Researcher: The target is the [ribosomal protein bS18]-alanine N-acetyltransferase of a Gammaproteobacteria bacterium.

Target sequence: MNIRLSSLDDISAIIAIEQATNETPWTKEQFISSMEAGHYSNVMELKKSVIGFSIFSLIVPEAHLLNIALLHEHQGKGLGRNLLEHTAFQSKTLGAKILFLEVRVSNKKAIRLYESMGFVKDAIRANYYSGKLKEDALLMSLKL

Starting binder sequence: SIDEAMEALREQQGLPEDSDDPDYYYMFMPYDPDDPDRPYLLVRRQRDEDGNIVYLIAYLDENFEIRDVRVEN

Predicted complex (target, then binder):
Amino acid sequence: MNIRLSSLDDISAIIAIEQATNETPWTKEQFISSMEAGHYSNVMELKKSVIGFSIFSLIVPEAHLLNIALLHEHQGKGLGRNLLEHTAFQSKTLGAKILFLEVRVSNKKAIRLYESMGFVKDAIRANYYSGKLKEDALLMSLKL
Amino acid sequence: SIDEAMEALREQQGLPEDSDDPDYYYMFMPYDPDDPDRPYLLVRRQRDEDGNIVYLIAYLDENFEIRDVRVEN
């Protein structure tokens, strides 16, 4: 198993994973716009199959996790931790000193994972997830 | 290729073949694009004899050949 930068050949697999795992998935245009903005898009491969992805932005000294997903049949095996660990490692190697993320305050499983990796709670933004599902965001950060 | 670099690292370091164990996986990433001897990293996340997480870091050149290997905790 490995984690590597995405290429254009991975876009269809990334979109398929996003559509299978997110009720309100990013569009193809959003993925392309993210890549054009210079964000770091990565895929997790198992036996040559793309099973997950992550996307983070970097403006040194700050990195921000923008999207992360793993196919359902590969969840619950520590692979989500591996993707997040890779994000921390790659962003630190590129000069980041801190990694930020937002998470729905109701997503207690993800919050526990982030805390177990050393993320701390920073702030709550009211109605950050506006429109379809109005919910507060918990802002978290990890010193690198 | 990335696969050839992983095989070369396994041979050089006497490492076991790949498994589905999530404790052992590879990361491939850009590093120094301005240094032709070190444009990429290949990193193996693993455990030492005491069970501590360590990173085996291989510095790869533009042909994906290993130029240096270091261990970080």
């Amino acid at each position: 198993m490995n984690i590597r930068l995405s290429s254009l050949d991975d876009i269809s697999a990334i979109i398929a994973i996003e559509q299978a795992t997110n009720e309100t998935p990013w569009t193809k245009e959003q993925f392309i716009s993210s890549m054009e903005a210079g964000h770091y898009s990565n895929v997790m491969e198992l036996k040559k199959s793309v099973i997950g992805f992550s996307i983070f932005s970097l403006i040194v000294p700050e990195a921000h996790l923008l999207n992360i997903a793993l196919l359902h049949e590969h969840q619950g095996k520590g692979l989500g931790r591996n993707l997040l660990e890779h994000t921390a490692f790659q962003s630190k190697t590129l000069g980041a000193k801190i990694l930020f993320l937002e998470v729905r305050v109701s997503n207690k499983k993800a919050i526990r994972l982030y805390e177990s990796m050393g993320f701390v709670k920073d702030a709550i933004r009211a109605n950050y997830y506006s429109g379809k599902l109005k919910e507060d965001a918990l802002l978290m950060s990890l010193k690198l | 290729s990335i696969d050839e670099a992983m095989e070369a690292l396994r041979e050089q370091q006497g490492l076991p073949e790949d498994s589905d164990d999530p404790d052992y996986y590879y990361m491939f990433m850009p590093y120094d694009p301005d240094d032709p001897d070190r444009p990429y990293l290949l990193v193996r996340r693993q455990r030492d004899e005491d069970g501590n997480i360590v990173y085996l870091i291989a510095y790869l050149d533009e042909n994906f050949e290993i130029r240096d290997v270091r261990v970080e905790n």

Modeller: Every structure and outcome here is a computed prediction, not a laboratory measurement.

Researcher: The first variant is Y31M. The binder's loop residue Tyr31 rests against target Thr93. Is it worth making?

Modeller: Probably not; binding is predicted to fall. Methionine only grazes target Thr93 and Leu94, so a flexible chain seems to cover this helix surface less well than a broad ring. The starting design remains the baseline.

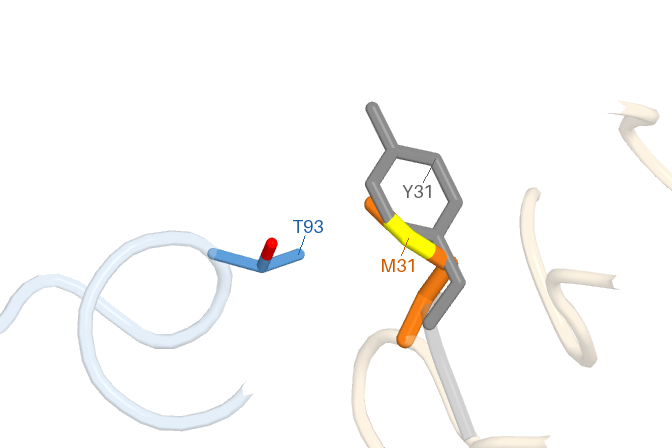
Y31M beside target Thr93, with the old side chain gray, the new one orange and target residues blue. Throughout, dashed lines are the polar contacts of just the one model drawn; the text goes by what most predictions agree on, which may be fewer bonds.

Researcher: Binder Pro22, in a loop, hydrogen-bonds through its backbone to target Asn82. Would P22G hurt predicted binding?

Modeller: No, the prediction shows no real effect. Glycine makes no lasting contact, but binder Arg45 picks up a hydrogen bond to Asn82, which may compensate. The baseline keeps proline.

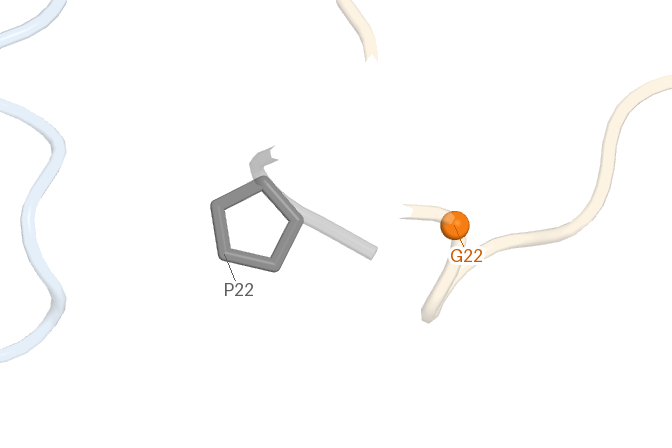
P22G, with the old binder laid onto the new pose and no target residue near enough to draw.

Researcher: What happens with D18H, P22E, M29Q and R45W? Binder Asp18 skims target Met1, Pro22 bonds to target Asn82, Met29 lies against target Phe89 and Gln90, and Arg45 forms a salt bridge with target Glu85.

Modeller: Predicted binding gets much weaker, and the binder cannot be placed reliably. Putting a polar amide against Phe89 could contribute, but the four substitutions cannot be separated.

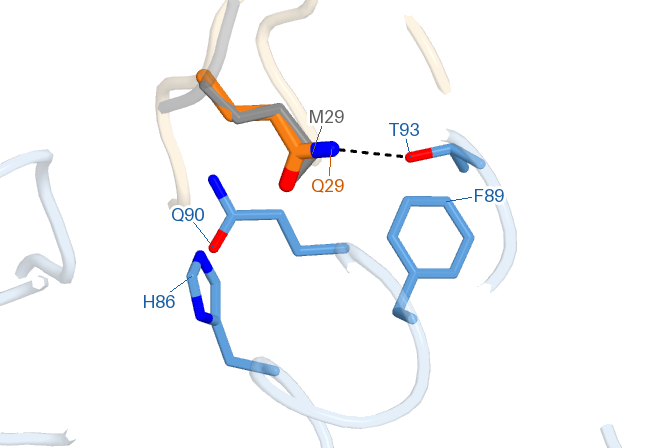
M29Q with target His86, Phe89, Gln90 and Thr93.

Researcher: Pro30, in the binder's first strand, touches target Leu5. A colleague expects P30Y to bind more poorly than the baseline. Is that the prediction?

Modeller: No, it is predicted to bind more strongly, and becomes the baseline. Tyr30 keeps Leu5, reaches target Tyr40 and makes a backbone hydrogen bond to target Gln90. The ring probably covers more nonpolar surface, and replacing proline frees a backbone NH. Binder Ile2 and Phe28 gain contact with target Arg4, and Phe28 with Leu5, although binder Asp20 loses its salt bridge to target Lys47.

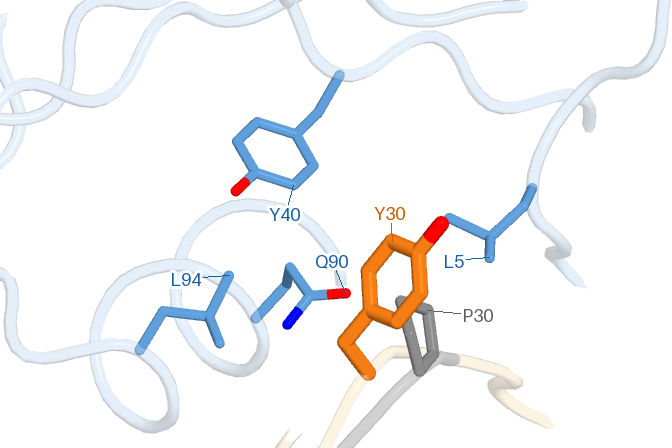
P30Y with target Leu5, Tyr40, Gln90 and Leu94.

Researcher: Would D18L, M27Q, Y31L and Y55A together be expected to raise or lower binding? Binder Asp18 is marginally in contact with target Met1, and Tyr31 meets target Thr93. The binder's strand residues Met27 and Tyr55 both touch target Glu85 and Phe89; Met27 also meets His86, and Tyr55 hydrogen-bonds to Glu85.

Modeller: They are predicted to lower it sharply, with no dependable arrangement for the complex. Making Met27 polar while truncating Tyr55 plausibly strips nonpolar cover from Phe89, though neither change is isolated.

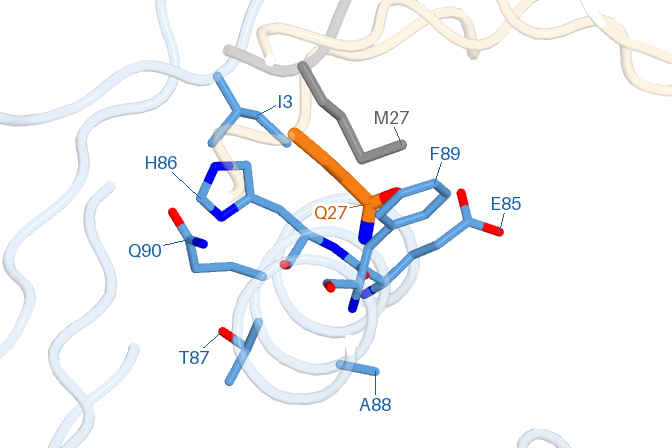
M27Q laid onto the earlier design's pose, with target Ile3, Glu85, His86, Thr87, Ala88, Phe89 and Gln90.

Researcher: Is combining M6L, L15N, Y30R and Y31L worthwhile? The binder's helical Met6 touches target Asn2, while Leu15 has no regular partner. Binder Tyr30 holds target Leu5, Tyr40 and Gln90, and Tyr31 meets Thr93.

Modeller: Probably not; a large drop in binding is predicted, and the binder's position becomes uncertain. Losing two neighboring rings, one to a charged arginine, is a possible cause.

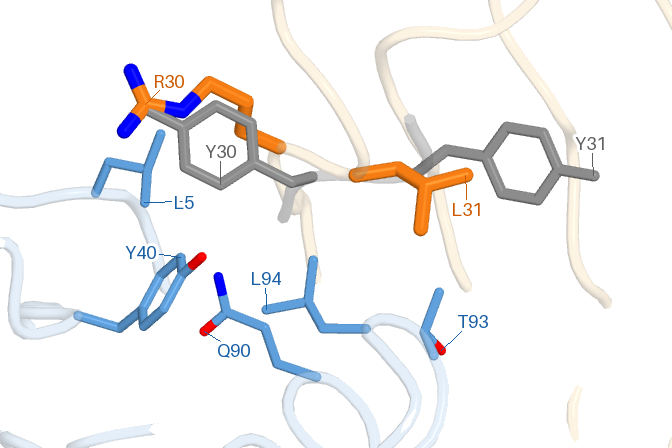
Y30R and Y31L with target Leu5, Tyr40, Gln90, Thr93 and Leu94.

Researcher: Would M6K, Y30P, V54K and N63D hurt? Binder Met6 again starts against target Asn2, and Tyr30 against target Leu5, Tyr40 and Gln90. Binder Val54 and Asn63 have no consistent target contacts.

Modeller: Yes, they are predicted to hurt badly. Lys6 hydrogen-bonds to Asn2, and binder Tyr25 to the backbone of target Asn82, but Pro30 retains only Leu5. Binder Ile2 and Phe28 lose target Arg4, and Tyr26 loses its side-chain contact with Asn2. Undoing P30Y probably explains part of this; Lys54 and Asp63 still engage nothing.

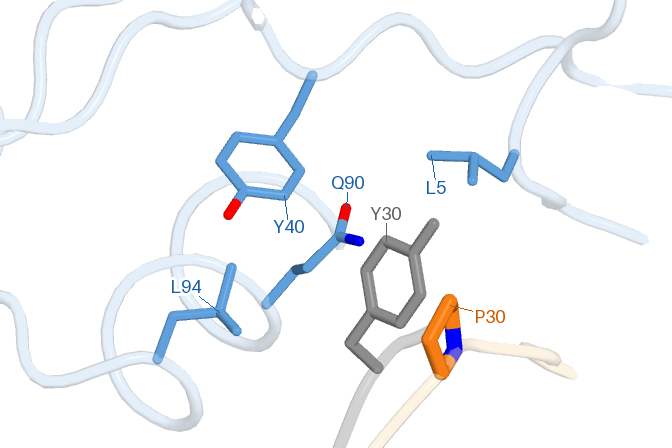
Y30P with target Leu5, Tyr40, Gln90 and Leu94.

Researcher: What happens with I2E and D18E? Ile2 in the binder's helix leans on target Arg4, and Asp18 in its loop just brushes target Met1.

Modeller: Predicted binding improves, and both enter the baseline. Glu18, one carbon longer, reaches the Met1 backbone with a hydrogen bond. Glu2 stays against Arg4, where its negative charge may be welcome, although no salt bridge appears. The binder's Tyr40 also takes over contact with target Leu5 from Phe28. Either substitution could be responsible.

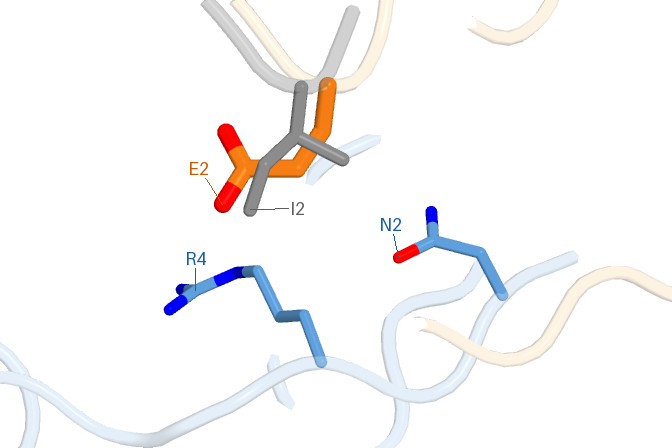
I2E with target Asn2 and Arg4.

Researcher: My colleague expects P22V, Y31F, Y40H and R45A together to weaken binding. Binder Pro22 bonds to target Asn82, Tyr31 now only skims target Thr93 and Leu94, binder Tyr40 touches target Leu5, and Arg45 pairs with target Glu85. Do the predictions agree?

Modeller: Yes, they show much weaker predicted binding and no trustworthy placement. Alanine may leave a gap beside Glu85, and histidine may suit Leu5 less well, but the individual effects are unknown.

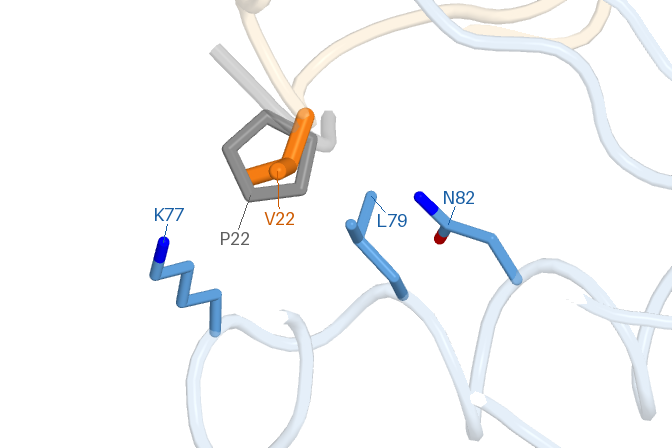
P22V with target Lys77, Leu79 and Asn82.

Researcher: Would M6K, Q13Y, R44Y and R45F be expected to raise or lower binding? Binder Met6 touches target Asn2, and Arg45 in the second strand has its salt bridge to target Glu85. Binder Gln13 and Arg44 have no stable target partner.

Modeller: They are predicted to raise it, and all four join the baseline. Lys6 hydrogen-bonds to Asn2, while Phe45 lies against Glu85, which binder Tyr55 stops leaning on. Neither new tyrosine engages the target. In the binder's loop, Glu18 settles against target Met1, Ser19 pairs backbones with Met1, and Asp20 meets target Leu46. That closer fit may explain the gain, but no single substitution earns the credit, and M6K also appears in an earlier, much weaker prediction.

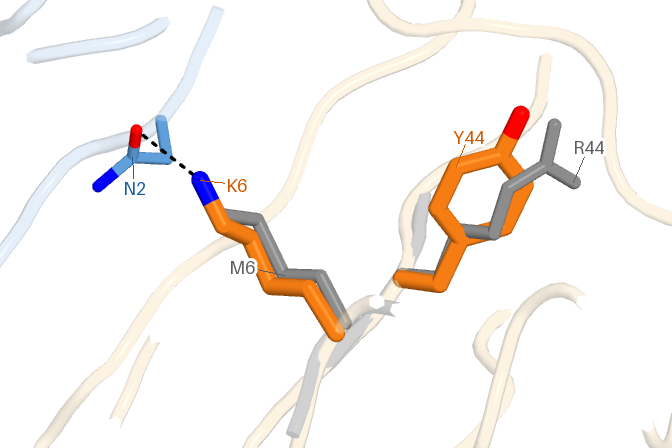
M6K and R44Y with target Asn2.

Researcher: Tyr25 in the binder's first strand touches target Met1, Ile3 and Asn82, and hydrogen-bonds to Glu85. Is Y25T worth it?

Modeller: Probably not; weaker binding is expected. Threonine keeps Met1 and Ile3 and hydrogen-bonds to Asn82, but loses Glu85, while binder Pro22 leaves target Gly78. Tyrosine's length seems useful for spanning from the target's N-terminus to its helix.

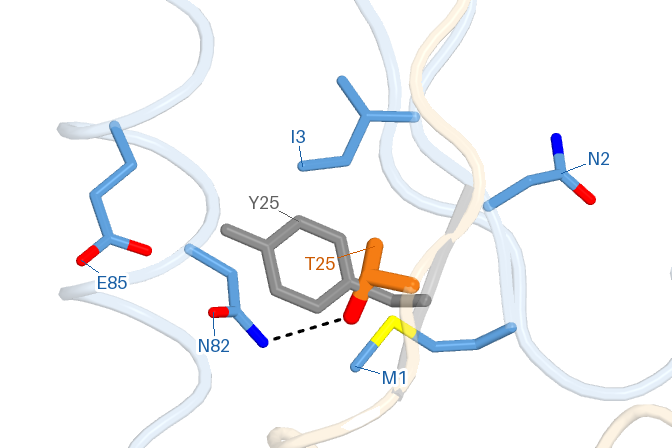
Y25T with target Met1, Asn2, Ile3, Asn82 and Glu85.

Researcher: Would F28D with M29I hurt? Binder Phe28 pairs backbones with target Ile3, rests on Arg4 and makes a backbone hydrogen bond to His86. Binder Met29 covers target Phe89 and Gln90.

Modeller: Yes, the predicted damage is large, and no convincing complex emerges. Aspartate removes the ring and is a poor strand former, so it might disrupt the backbone pairing. The branched isoleucine could also fit badly.

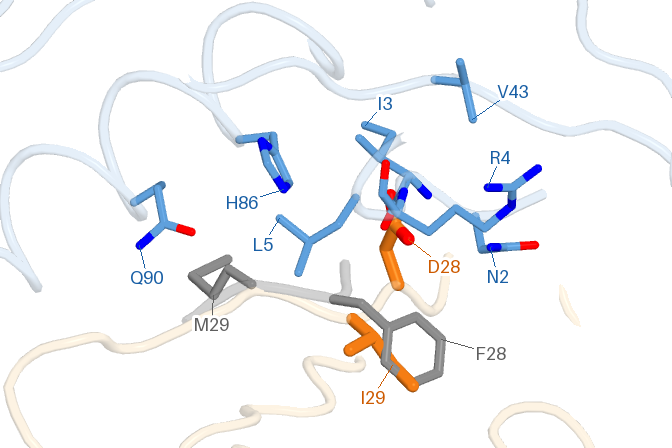
F28D and M29I laid onto the earlier design's pose, with target Asn2, Ile3, Arg4, Leu5, Val43, His86 and Gln90.

Researcher: What happens with Y30E and R47Y? Binder Tyr30 contacts target Leu5, Tyr40 and Gln90, whereas binder Arg47 only grazes target Arg81 and Glu85.

Modeller: Binding gets far weaker in the prediction. Glu30 keeps only Leu5, which the binder's Tyr40 loses. Tyr47 scarcely reaches Glu85, though binder Met27 gains target Phe89. Trading a ring for a charge on a nonpolar patch is the likelier cause. Glutamate has a backbone NH yet misses Gln90, suggesting that tyrosine offers more than simply not being proline.

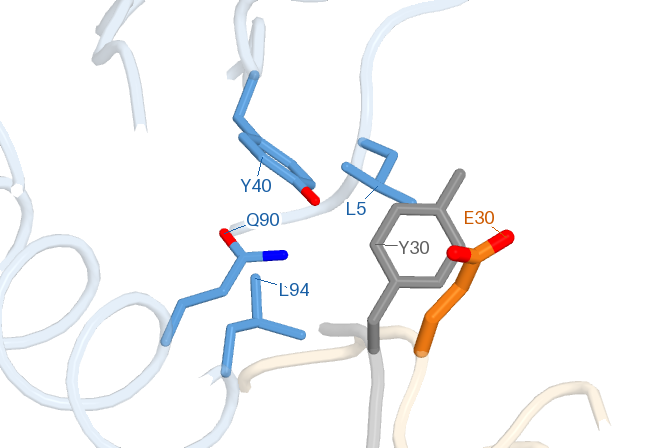
Y30E with target Leu5, Tyr40, Gln90 and Leu94.

Researcher: Binder Lys6 hydrogen-bonds to target Asn2, and Glu18 lies against target Met1 and bonds to its backbone. My colleague expects K6H with E18Q to bind more poorly. Is that so?

Modeller: Yes, far more poorly according to the prediction, which leaves the binder's placement unresolved. Glutamine keeps glutamate's length without its charge, and histidine is shorter than lysine. Either might loosen the hold on the target's N-terminus.

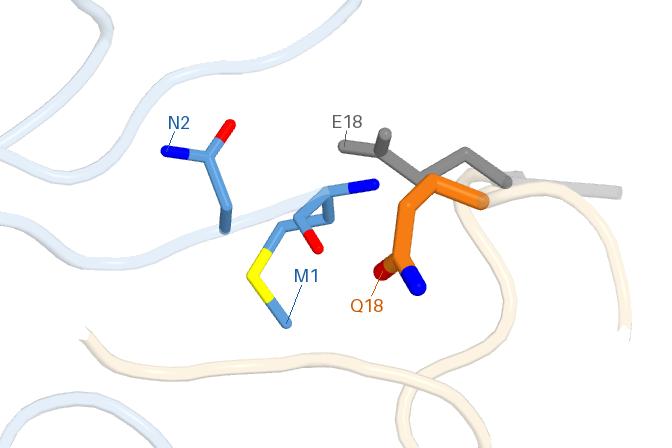
E18Q with target Met1 and Asn2.

Researcher: Met27, in the binder's first strand, now sits against target His86. Would M27A be expected to raise or lower binding?

Modeller: It is predicted to lower it. Alanine hardly reaches target Ile3 and His86, and its neighbors shift. Binder Glu18 switches its hydrogen bond from target Met1 to Asn2, Glu2 loses target Arg4, and Tyr26 no longer rests on Asn2. New contacts from binder Tyr25 to target Asn82 and from Phe45 to target Phe89 apparently do not compensate. Methionine probably fills space that keeps the strand seated.

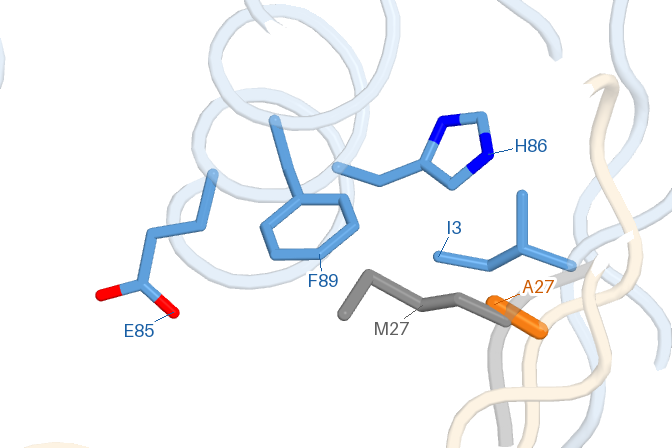
M27A with target Ile3, Glu85, His86 and Phe89.

Researcher: Binder Tyr26 pairs its backbone with target Met1 and Ile3 and lies against Asn2. Is Y26L worth making?

Modeller: Probably not; binding is predicted to drop. Leucine keeps all those contacts, so they do not explain the result. Indirect shifts may matter: binder Glu18 moves from target Met1 to Lys47, and binder Phe28 replaces binder Tyr40 against target Leu5.

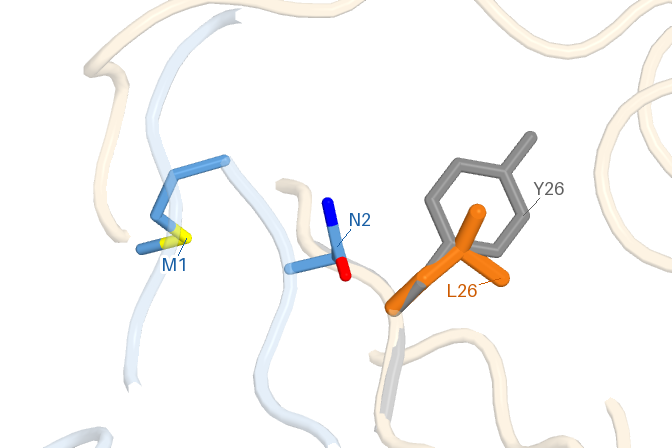
Y26L with target Met1 and Asn2.

Researcher: Would D20E, Y26F, Y30L and Y40L hurt? Binder Asp20 touches target Leu46, and Tyr26 runs along target Met1, Asn2 and Ile3. The binder's Tyr30 and Tyr40 share target Leu5, with Tyr30 also holding target Tyr40 and Gln90.

Modeller: Yes, severely in the prediction, with no reliable binding position. Two rings around Leu5 shrink at once, so nonpolar character alone may be insufficient there, although the other substitutions could contribute.

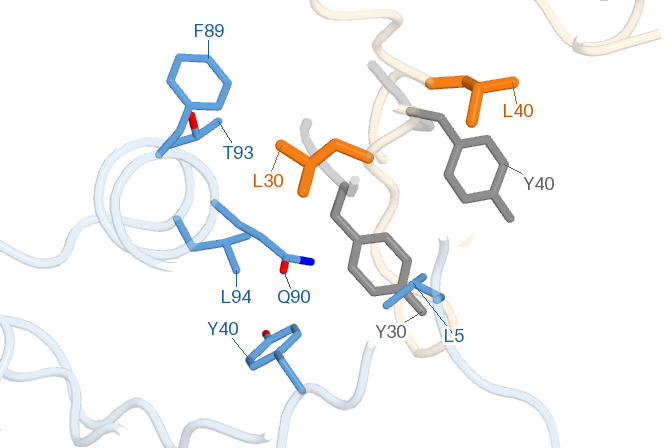
Y30L and Y40L with target Leu5, Tyr40, Phe89, Gln90, Thr93 and Leu94.

Researcher: What happens with E18D, Y30P, P39R and F45R? Binder Glu18 holds target Met1, Tyr30 spans target Leu5, Tyr40 and Gln90, and Phe45 meets target Glu85. Binder Pro39 has no persistent target contact.

Modeller: Predicted binding weakens greatly. Asp18 just brushes Met1, Pro30 keeps only Leu5, and Arg39 finds no partner. Binder Ser19 loses target Met1, Glu2 loses Arg4, and Pro22 loses Gly78. Salt bridges return from binder Arg45 to target Glu85 and from Asp20 to target Lys47, and Met27 regains target Phe89, but these apparently cannot offset the losses.

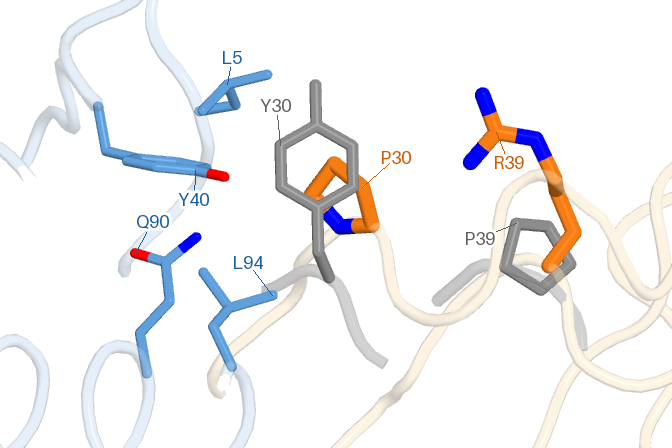
Y30P and P39R with target Leu5, Tyr40, Gln90 and Leu94.

Researcher: Which design comes out best overall?

Modeller: The baseline carrying I2E, M6K, Q13Y, D18E, P30Y, R44Y and R45F. It is predicted to bind far better than the starting design, with a confidently modelled interface.

Its sequence is: SEDEAKEALREQYGLPEESDDPDYYYMFMYYDPDDPDRPYLLVYFQRDEDGNIVYLIAYLDENFEIRDVRVEN

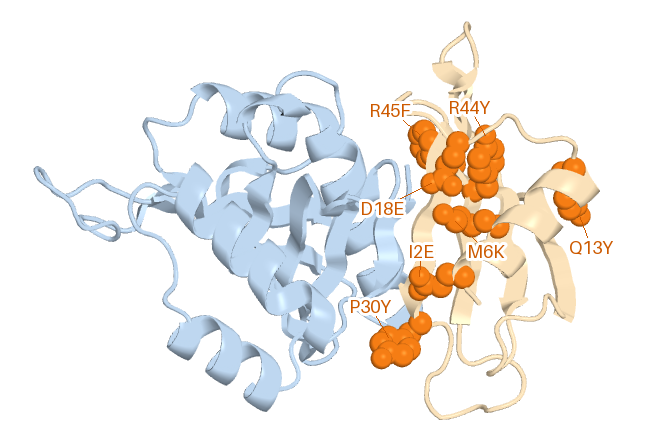
The whole final complex, with the target pale blue, the binder pale orange and side chains that differ from the start shown as orange spheres.

Researcher: What does this target want from a binder?

Modeller: The predictions favor a strand that pairs with the target's N-terminal backbone through binder positions 26 and 28 and carries large side chains. That means tyrosine at 25 to reach target Glu85, tyrosine over leucine at 26, methionine's bulk at 27 against target His86, and tyrosine at 30 across target Leu5 and Tyr40. Tyrosine also does better than methionine at 31. Binder Met29, Val43, Tyr55 and Ile57 provide nonpolar cover for target Phe89.

Around that core, the favored design places binder Glu18 at target Met1, Lys6 at Asn2, Glu2 at Arg4 and Phe45 at Glu85, though these are supported only in combination. A salt bridge to Glu85 looks dispensable, and binder position 22 tolerates glycine. The predictions argue against shrinking the first strand's large side chains, against proline at 30 and, less certainly, against charges at 28 or 30.